Target, integrase: MASYRKRSNGWEYRINYYDSTGKRKPKTKGGFRTKSEAIKAAAEMELKLQDNVNVDEDITLYDYFKQWCEVYKKPTVSKITYKAYINSQRKIELFFGDKKLKSITATEYQRVLNSYAKTHAQDTVERFNVHVKTKIYKI

Starting antibody Fv, with the heavy chain (HC) and light chain (LC) each numbered sequentially: VH: EVQLVQSGAEVKKPGESLKISCKGSGYTFTDNNIGWVRQMPGKGLEWMGFINPNSGSTNYAPSFQGQVTISADKSISTAYLQWSSLKASDTAMYYCARVPHEPPKIGISSWGQGTLVTVSS VL: DIQMTQSPSSLSASVGDRVTITCRASQSVRFSLAWYQQKPGKAPKLLIYAAGTLQSGVPSRFSGSGSGTDFTLTISSLQPEDFATYYCQQYRSTPYTFGQGTKVEIK

The predicted pose of the binder on its target:
Amino acid sequence: MASYRKRSNGWEYRINYYDSTGKRKPKTKGGFRTKSEAIKAAAEMELKLQDNVNVDEDITLYDYFKQWCEVYKKPTVSKITYKAYINSQRKIELFFGDKKLKSITATEYQRVLNSYAKTHAQDTVERFNVHVKTKIYKI
Amino acid sequence: EVQLVQSGAEVKKPGESLKISCKGSGYTFTDNNIGWVRQMPGKGLEWMGFINPNSGSTNYAPSFQGQVTISADKSISTAYLQWSSLKASDTAMYYCARVPHEPPKIGISSWGQGTLVTVSS
Amino acid sequence: DIQMTQSPSSLSASVGDRVTITCRASQSVRFSLAWYQQKPGKAPKLLIYAAGTLQSGVPSRFSGSGSGTDFTLTISSLQPEDFATYYCQQYRSTPYTFGQGTKVEIK
Repeated sequence: MASYRKRSNGWEYRINYYDSTGKRKPKTKGGFRTKSEAIKAAAEMELKLQDNVNVDEDITLYDYFKQWCEVYKKPTVSKITYKAYINSQRKIELFFGDKKLKSITATEYQRVLNSYAKTHAQDTVERFNVHVKTKIYKI
Repeated sequence: EVQLVQSGAEVKKPGESLKISCKGSGYTFTDNNIGWVRQMPGKGLEWMGFINPNSGSTNYAPSFQGQVTISADKSISTAYLQWSSLKASDTAMYYCARVPHEPPKIGISSWGQGTLVTVSS
Repeated sequence: DIQMTQSPSSLSASVGDRVTITCRASQSVRFSLAWYQQKPGKAPKLLIYAAGTLQSGVPSRFSGSGSGTDFTLTISSLQPEDFATYYCQQYRSTPYTFGQGTKVEIK
């Protein structure tokens, strides 16, 4: 969870995260003109730190996504919204199993989306895609 | 139509060998693992192990390791379960089980009809 | 090995009853849990996979829920053809393992 404070040169965020060895580390950055700008920057940094901690070649897509949900989504979204993330975890298990995050190609991911679309509404498939695509494509 | 057709019931004496079969049809045999499940009279289901018929790789549950041999002949889409020396305690129903390689992960998608093996003196 | 424990071992119910069977894993199986139905003298039949996905052709009165270590099979309105033994099975890791079964009997 990020924290914010106003300093003499603008707003500052602080994020605590766990590295690949389980060691707790802080990340701070200041100089933001508004609190809103600091919040946006913190969210972007949290995603980047999550990716850095979880770029281990051995991490599965399932473990990465579940961990990301628990750290960044469970505390920030409604209970109803979080159920959609749990359903996405179930679909990841169903279609990818223990496949490693780094081994999943864009073509393979798209093939799974196409298969899912044959039996589900477009909104359902797009919700899954929004949840997961950035983990695959690493834009 | 997916089918797993097993060989017929067997009545054997202790110490005899036995090889039972499971022939698959209606799907690509080498795209699926074939497992075996034991059910002793009046008891539940026990996973014995499986074979990947494409690679020939096997995996046995610990209590069955060294007790049976699982094999396959992909040229005739057939998996086998084999004992070199039967015991009375091998009396059970044996099911073969199809586990697809391709997503979605389902567990056992299809079952054979079962082969009753009776081992008595 | 992952041990699977079903509850109850047996139950008696009437046609129309709501029936609930639970399954507990000794460690997380995530969503890799299946439910099978077995009638006397017959091979088991897949009902539910991935904890909650109905197999094609399975009536909608069957449902599954849960994740991790705790799972439930529910029959919302029991029918005469549903009197059988039900097994859960984890397929997260080898060896795959079954629960001991739950016999659903007519009352």

The structures here are computed rather than measured, so read every effect on binding as a prediction.

## Candidate 1: LC F31T

Problem: What happens when LC F31, in CDR-L1, is swapped for a small, polar threonine?

Solution: The swap is predicted to be strongly deleterious, and the starting design remains the baseline. The phenylalanine rests against target Y62, Q89, R90 and E93, whereas with threonine the complex cannot be modeled with confidence. A broad ring spanning several helical residues probably anchors the antibody, and threonine offers much less surface.

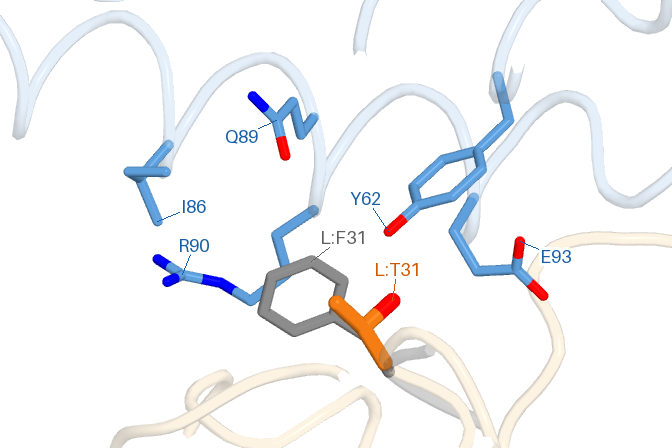
LC F31T beside target Y62, I86, Q89, R90 and E93, with the old side chain in gray, the new one in orange and the target in blue. The close-ups each come from a single predicted structure, whose polar contacts are dashed; the text goes by what most predictions agree on, which may be fewer bonds.

## Candidate 2: HC P103T

Problem: How does CDR-H3 respond when HC P103 gives up its rigid ring for threonine?

Solution: The predicted effect is neutral, so the baseline stands. Proline lies against target F95. Threonine keeps that contact and adds a hydrogen bond to the F95 backbone. Such a bond may gain little, since both partners could otherwise bond to water.

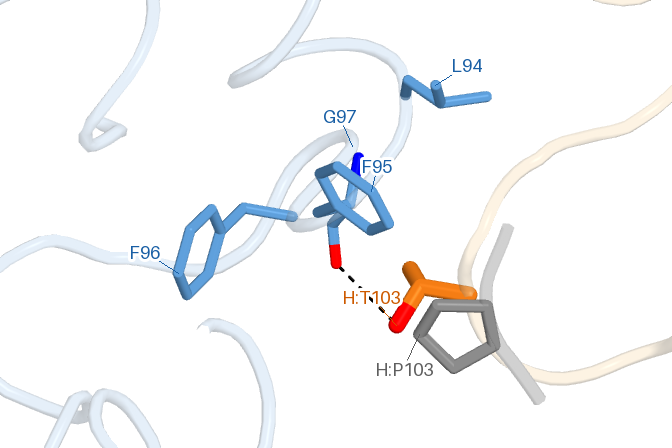
HC P103T with target L94, F95, F96 and G97.

## Candidate 3: HC E102G

Problem: Does it matter if HC E102, also in CDR-H3, loses its acidic side chain and becomes glycine?

Solution: This candidate is predicted to be neutral and is not kept. Neither residue makes a lasting contact with the target, which likely explains why removing the charge changes so little.

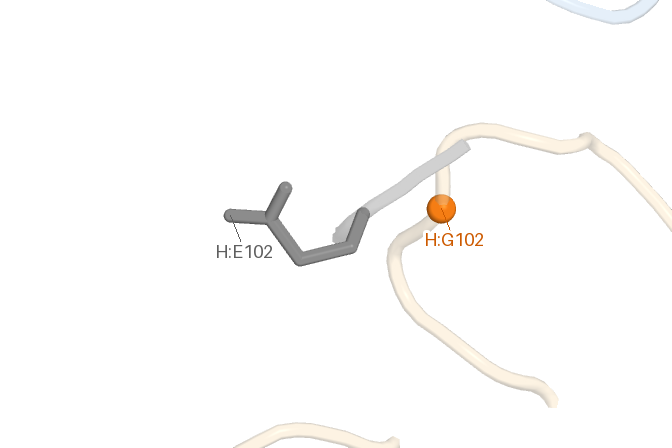
HC E102G, with no target residue near enough to be drawn.

## Candidate 4: LC T53S

Problem: What comes of trimming one methyl group from LC T53 in CDR-L2, leaving serine?

Solution: The swap is predicted to be beneficial, and it enters the baseline. Both residues hydrogen-bond to target R90, so the contacts alone do not explain the gain. Perhaps the unbranched serine positions its hydroxyl more easily.

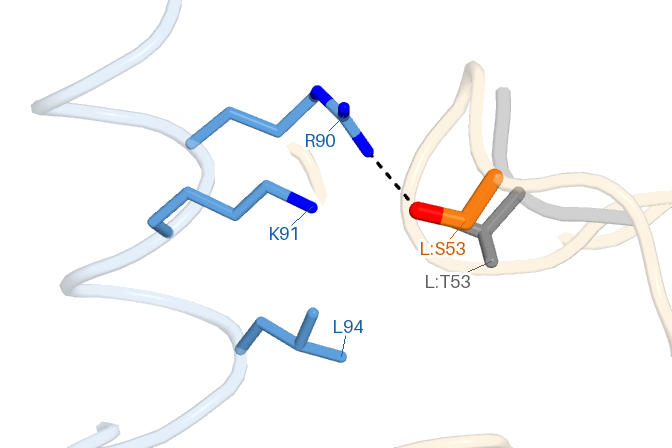
LC T53S with target R90, K91 and L94.

## Candidate 5: LC G52D

Problem: How does the design fare with an aspartate in place of LC G52, in CDR-L2?

Solution: Aspartate is predicted to be deleterious, and the baseline keeps glycine. The glycine only grazes target R90, while aspartate presses against it and forms a salt bridge. That added contact does not account for the loss. One possibility is that stripping water from the carboxylate costs more than the charge pair returns.

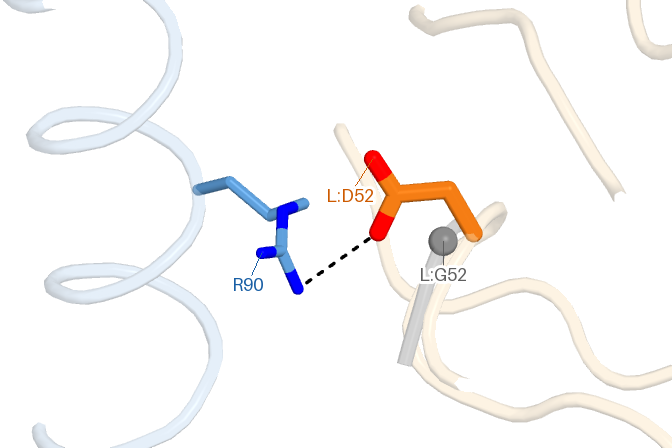
LC G52D with target R90.

## Candidate 6: LC F31D

Problem: What if the aromatic ring of LC F31 gives way to a short, acidic aspartate?

Solution: The prediction is a strongly deleterious effect, and the swap is dropped. In the current baseline, F31 covers target Y62, I86, Q89, R90 and E93. With aspartate, no reliable binding arrangement emerges. Target R90 is a potential charge partner, but as with threonine, losing the ring seems to matter most.

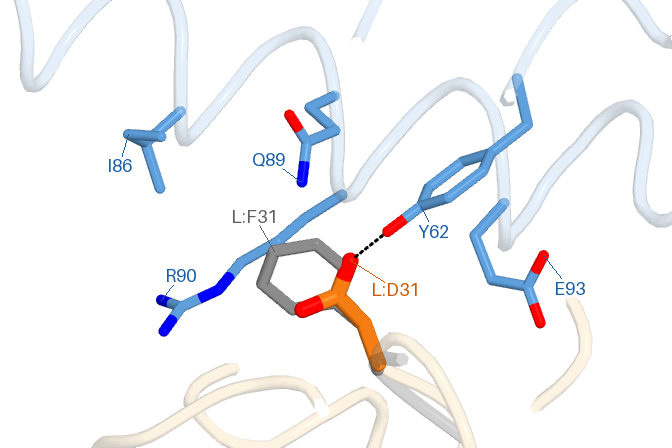
LC F31D with target Y62, I86, Q89, R90 and E93.

## Candidate 7: LC G52A

Problem: What does adding a methyl group at LC G52, making it alanine, do?

Solution: Alanine is predicted to be beneficial and joins LC S53 in the baseline. The glancing contact with target R90 becomes real packing. Arginine has a hydrocarbon stem as well as a charged tip, and a methyl group can rest against it without bringing a charge into the interface. Alanine may also steady the loop.

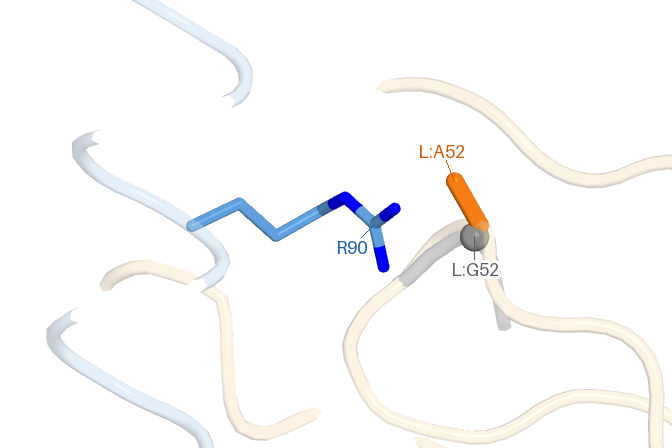
LC G52A with target R90.

## Candidate 8: LC Y49Q

Problem: LC Y49 is a framework residue just before CDR-L2. What follows from swapping it for glutamine?

Solution: This swap is predicted to be strongly deleterious, leaving the baseline unchanged. Tyrosine lies against target L94, but glutamine finds no stable contact. LC A52 also loses its packing on target R90, and although HC K105 picks up contact with target L94, that does not compensate. The flat ring likely suits the hydrophobic leucine far better than a flexible amide does.

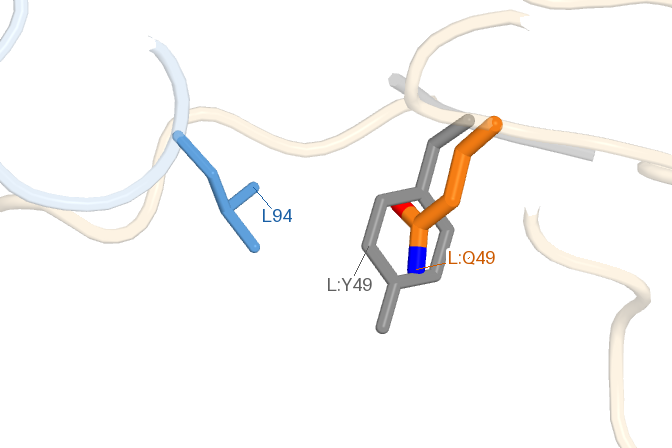
LC Y49Q with target L94.

## Candidate 9: LC S53I

Problem: What is the effect of a branched, hydrophobic isoleucine at LC S53?

Solution: A deleterious effect is predicted, so serine stays. Isoleucine trades the hydrogen bond to target R90 for packing against it. Its neighbors change too, with LC A50 gaining packing on that arginine and LC A52 losing it. Serine outperforms both threonine and isoleucine, which suggests that this position favors a hydroxyl with little bulk around it.

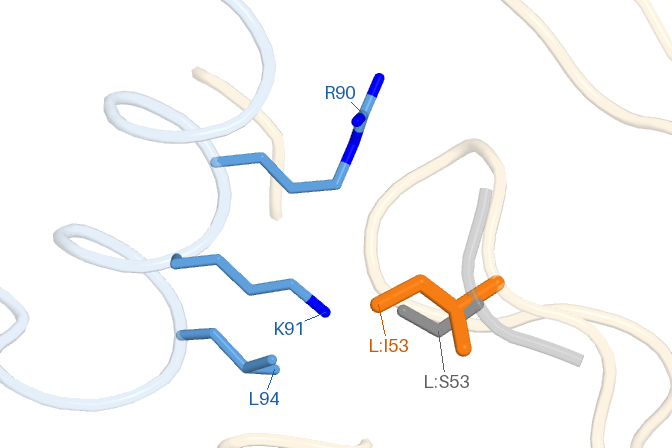
LC S53I with target R90, K91 and L94.

## Candidate 10: LC A50E

Problem: How does a glutamate fare in place of LC A50, at the start of CDR-L2?

Solution: Glutamate is predicted to be strongly deleterious and is not carried forward. Alanine makes a backbone hydrogen bond to target R90 and nestles against L94. Glutamate keeps the L94 contact, but loses the bond and brings its negative charge close to target E93.

The changes reach CDR-H3, where HC P104 loses contact with target F95 and HC K105 loses its salt bridge to target E93. Repulsion between the two glutamates plausibly unsettles both chains.

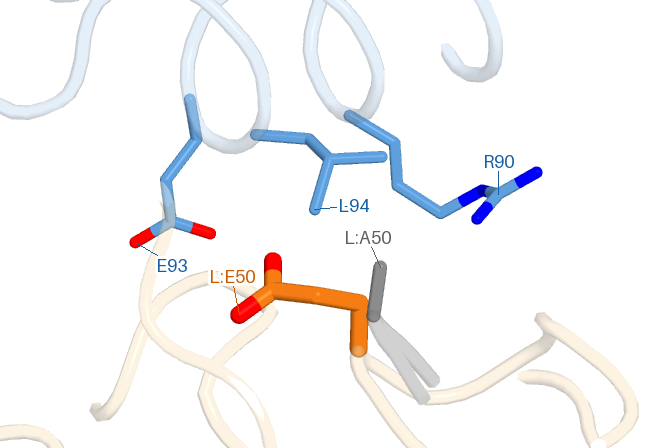
LC A50E with target R90, E93 and L94.

## Candidate 11: LC A52E

Problem: Glutamate reaches one carbon farther than aspartate. What happens when it replaces LC A52?

Solution: The candidate is predicted to be deleterious, and alanine remains in the baseline. Glutamate preserves the packing on target R90 and adds a salt bridge. Both acids now pair with this arginine and both lose out, so a small, uncharged side chain appears to suit the position better.

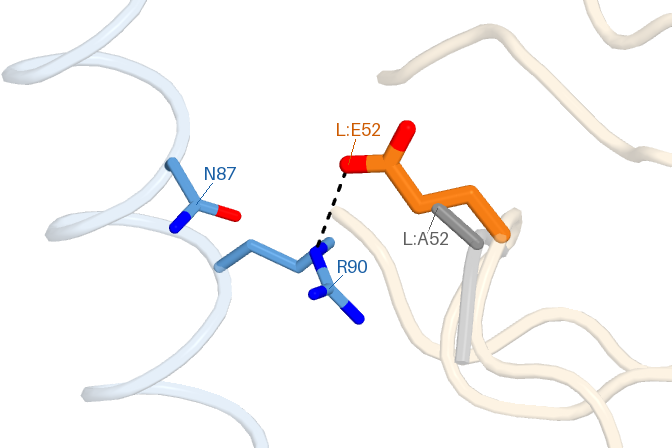
LC A52E with target N87 and R90.

## Candidate 12: LC R92Y

Problem: What changes when LC R92, in CDR-L3, becomes an aromatic tyrosine?

Solution: The swap is predicted to be neutral, and the baseline holds. Arginine forms a salt bridge with target D98, in a loop, while tyrosine merely brushes target E93. Meanwhile, HC P103 gains packing on target F96 and HC K105 on target G97. Either those gains offset the lost bridge, or the bridge contributes little.

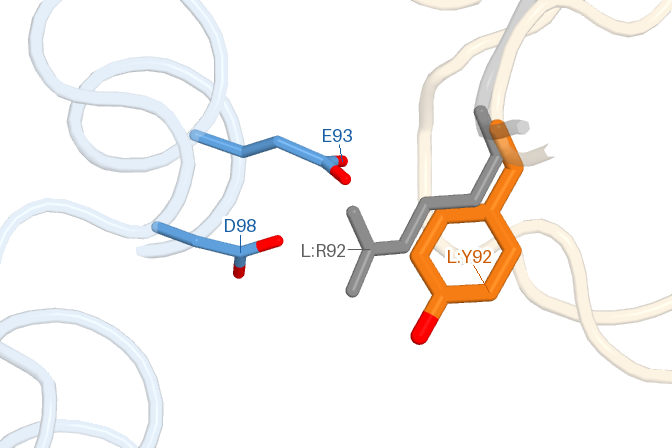
LC R92Y with target E93 and D98.

## Candidate 13: LC S32P

Problem: What does a proline do in place of LC S32, in CDR-L1?

Solution: Proline is predicted to be deleterious, so it is set aside. Serine hydrogen-bonds to target E93, whereas proline can only lean against it. With neither a hydroxyl nor a backbone NH, proline has no hydrogen to donate to the carboxylate. Its ring may also constrain the loop right beside LC F31.

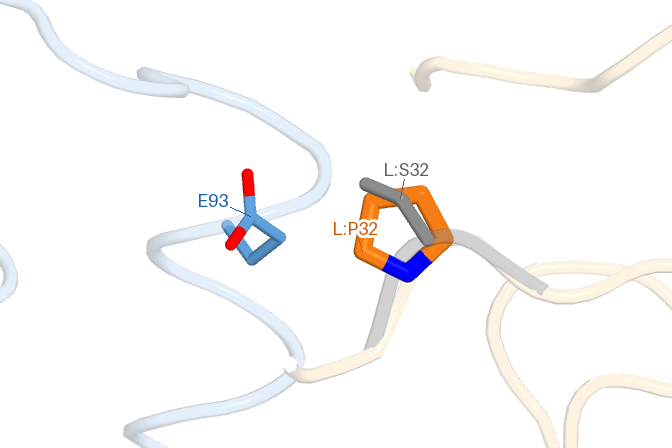
LC S32P with target E93.

## Candidate 14: HC P103F

Problem: How does a large aromatic side chain, phenylalanine, perform at HC P103?

Solution: Here the prediction is neutral, and proline stays. Phenylalanine extends the packing from target F95 to F96 and G97, but HC K105 loses its salt bridge with target E93. The two changes may cancel. With proline, threonine and phenylalanine all faring alike, this position looks tolerant.

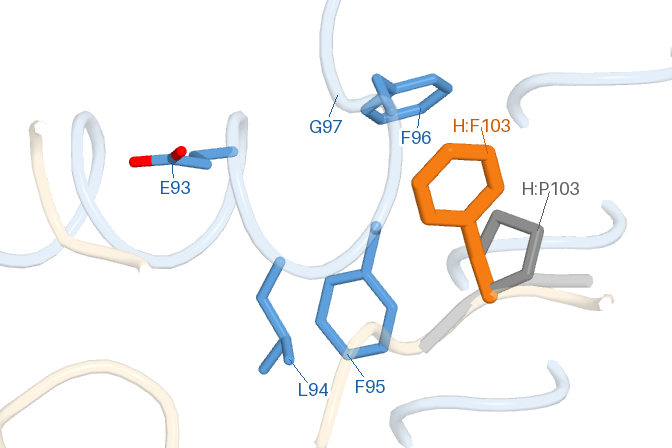
HC P103F with target E93, L94, F95, F96 and G97.

## Candidate 15: LC A50V

Problem: What results from adding two methyl groups to LC A50, making it valine?

Solution: Valine is predicted to be beneficial and joins LC A52 and S53 in the baseline. It keeps both the backbone hydrogen bond to target R90 and the contact with L94. In addition, HC P103 now packs against target F96, and HC K105 against target E93. A slightly larger nonpolar group probably fits the leucine more snugly and helps seat CDR-H3, without the repulsion that glutamate brings.

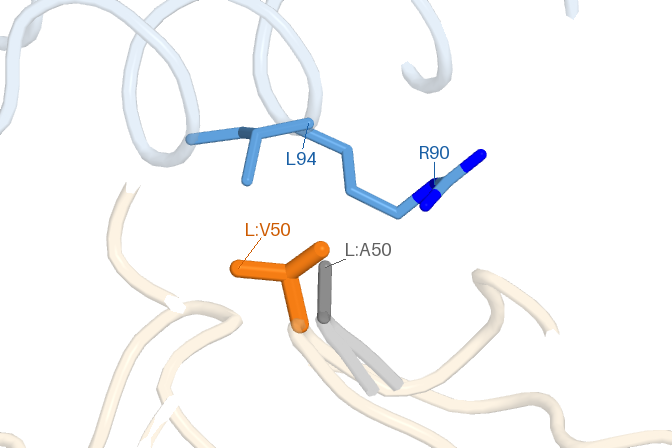
LC A50V with target R90 and L94.

## Candidate 16: LC R92K

Problem: Lysine carries the same charge as arginine. What happens when it takes over from LC R92?

Solution: Lysine is predicted to be neutral, and the baseline retains arginine. The salt bridge with target D98 disappears, leaving only a faint contact with target E93. Two different swaps now remove this bridge at no evident cost, suggesting that it adds little to predicted binding.

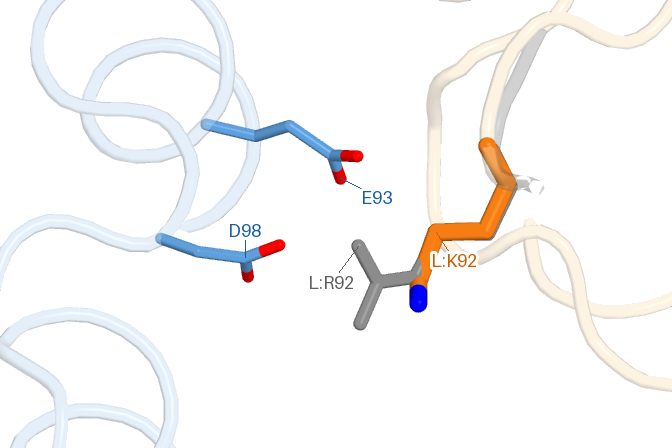
LC R92K with target E93 and D98.

## Candidate 17: LC F31L

Problem: What is the outcome when LC F31 becomes leucine, which is hydrophobic but has no ring?

Solution: The swap is predicted to be strongly deleterious, and phenylalanine stays. In the baseline, it lies across target Y62, I86, Q89 and R90 and makes a backbone hydrogen bond to E93. Leucine, like threonine and aspartate, yields no trustworthy model of the complex. Hydrophobicity alone seems insufficient, pointing to the size and flat shape of the ring.

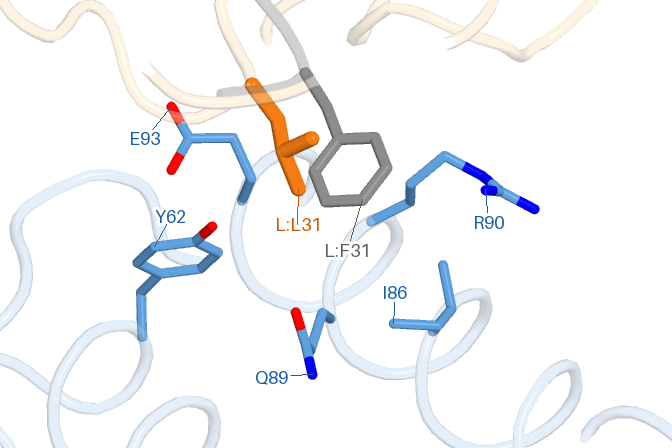
LC F31L with target Y62, I86, Q89, R90 and E93.

## The final design

The best design overall is candidate 15, which carries LC T53S, G52A and A50V, all in CDR-L2. Its interface is modeled with confidence, and it is predicted to be a large improvement on the start.

Final sequences: VH: EVQLVQSGAEVKKPGESLKISCKGSGYTFTDNNIGWVRQMPGKGLEWMGFINPNSGSTNYAPSFQGQVTISADKSISTAYLQWSSLKASDTAMYYCARVPHEPPKIGISSWGQGTLVTVSS VL: DIQMTQSPSSLSASVGDRVTITCRASQSVRFSLAWYQQKPGKAPKLLIYVAASLQSGVPSRFSGSGSGTDFTLTISSLQPEDFATYYCQQYRSTPYTFGQGTKVEIK

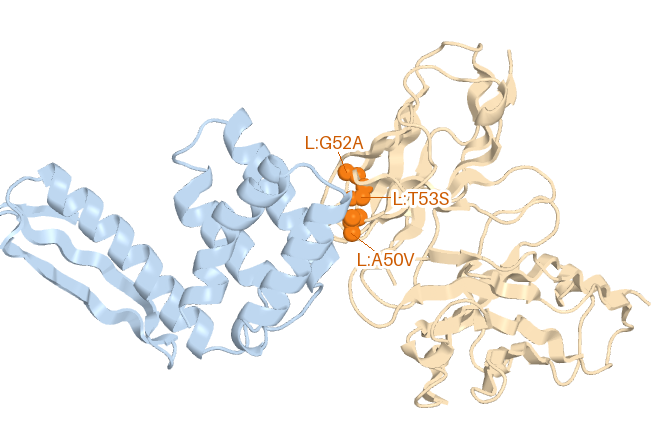
The whole final complex, with the target in pale blue, the binder in pale orange and the side chains that differ from the start as orange spheres.

## What this target wants

The predictions favor a binder that grips the helical surface around target R90, E93 and L94 with two aromatic residues. LC F31 spans target Y62, I86, Q89 and R90, while LC Y49 covers target L94. Every swap tried at either position is predicted to be strongly deleterious.

Around these anchors, compact and uncharged side chains do best: valine at LC 50 against target L94, alanine at LC 52 against target R90, and serine at LC 53 to hydrogen-bond with that arginine. Target E93 favors a hydrogen-bond donor at LC 32. It also pairs with LC R30 and HC K105, while HC P104 rests on target L94, though none of those three positions is varied here. HC 102, HC 103 and LC 92 tolerate the swaps tried without gaining from them.

The predictions argue against removing either aromatic ring, placing an acid at LC 50 near target E93, or trading the hydroxyls at LC 32 and 53 for nonpolar groups. They also disfavor acids at LC 52, even though these form a salt bridge with target R90. On this surface, the predicted gains come from small, uncharged adjustments beside the aromatic anchors.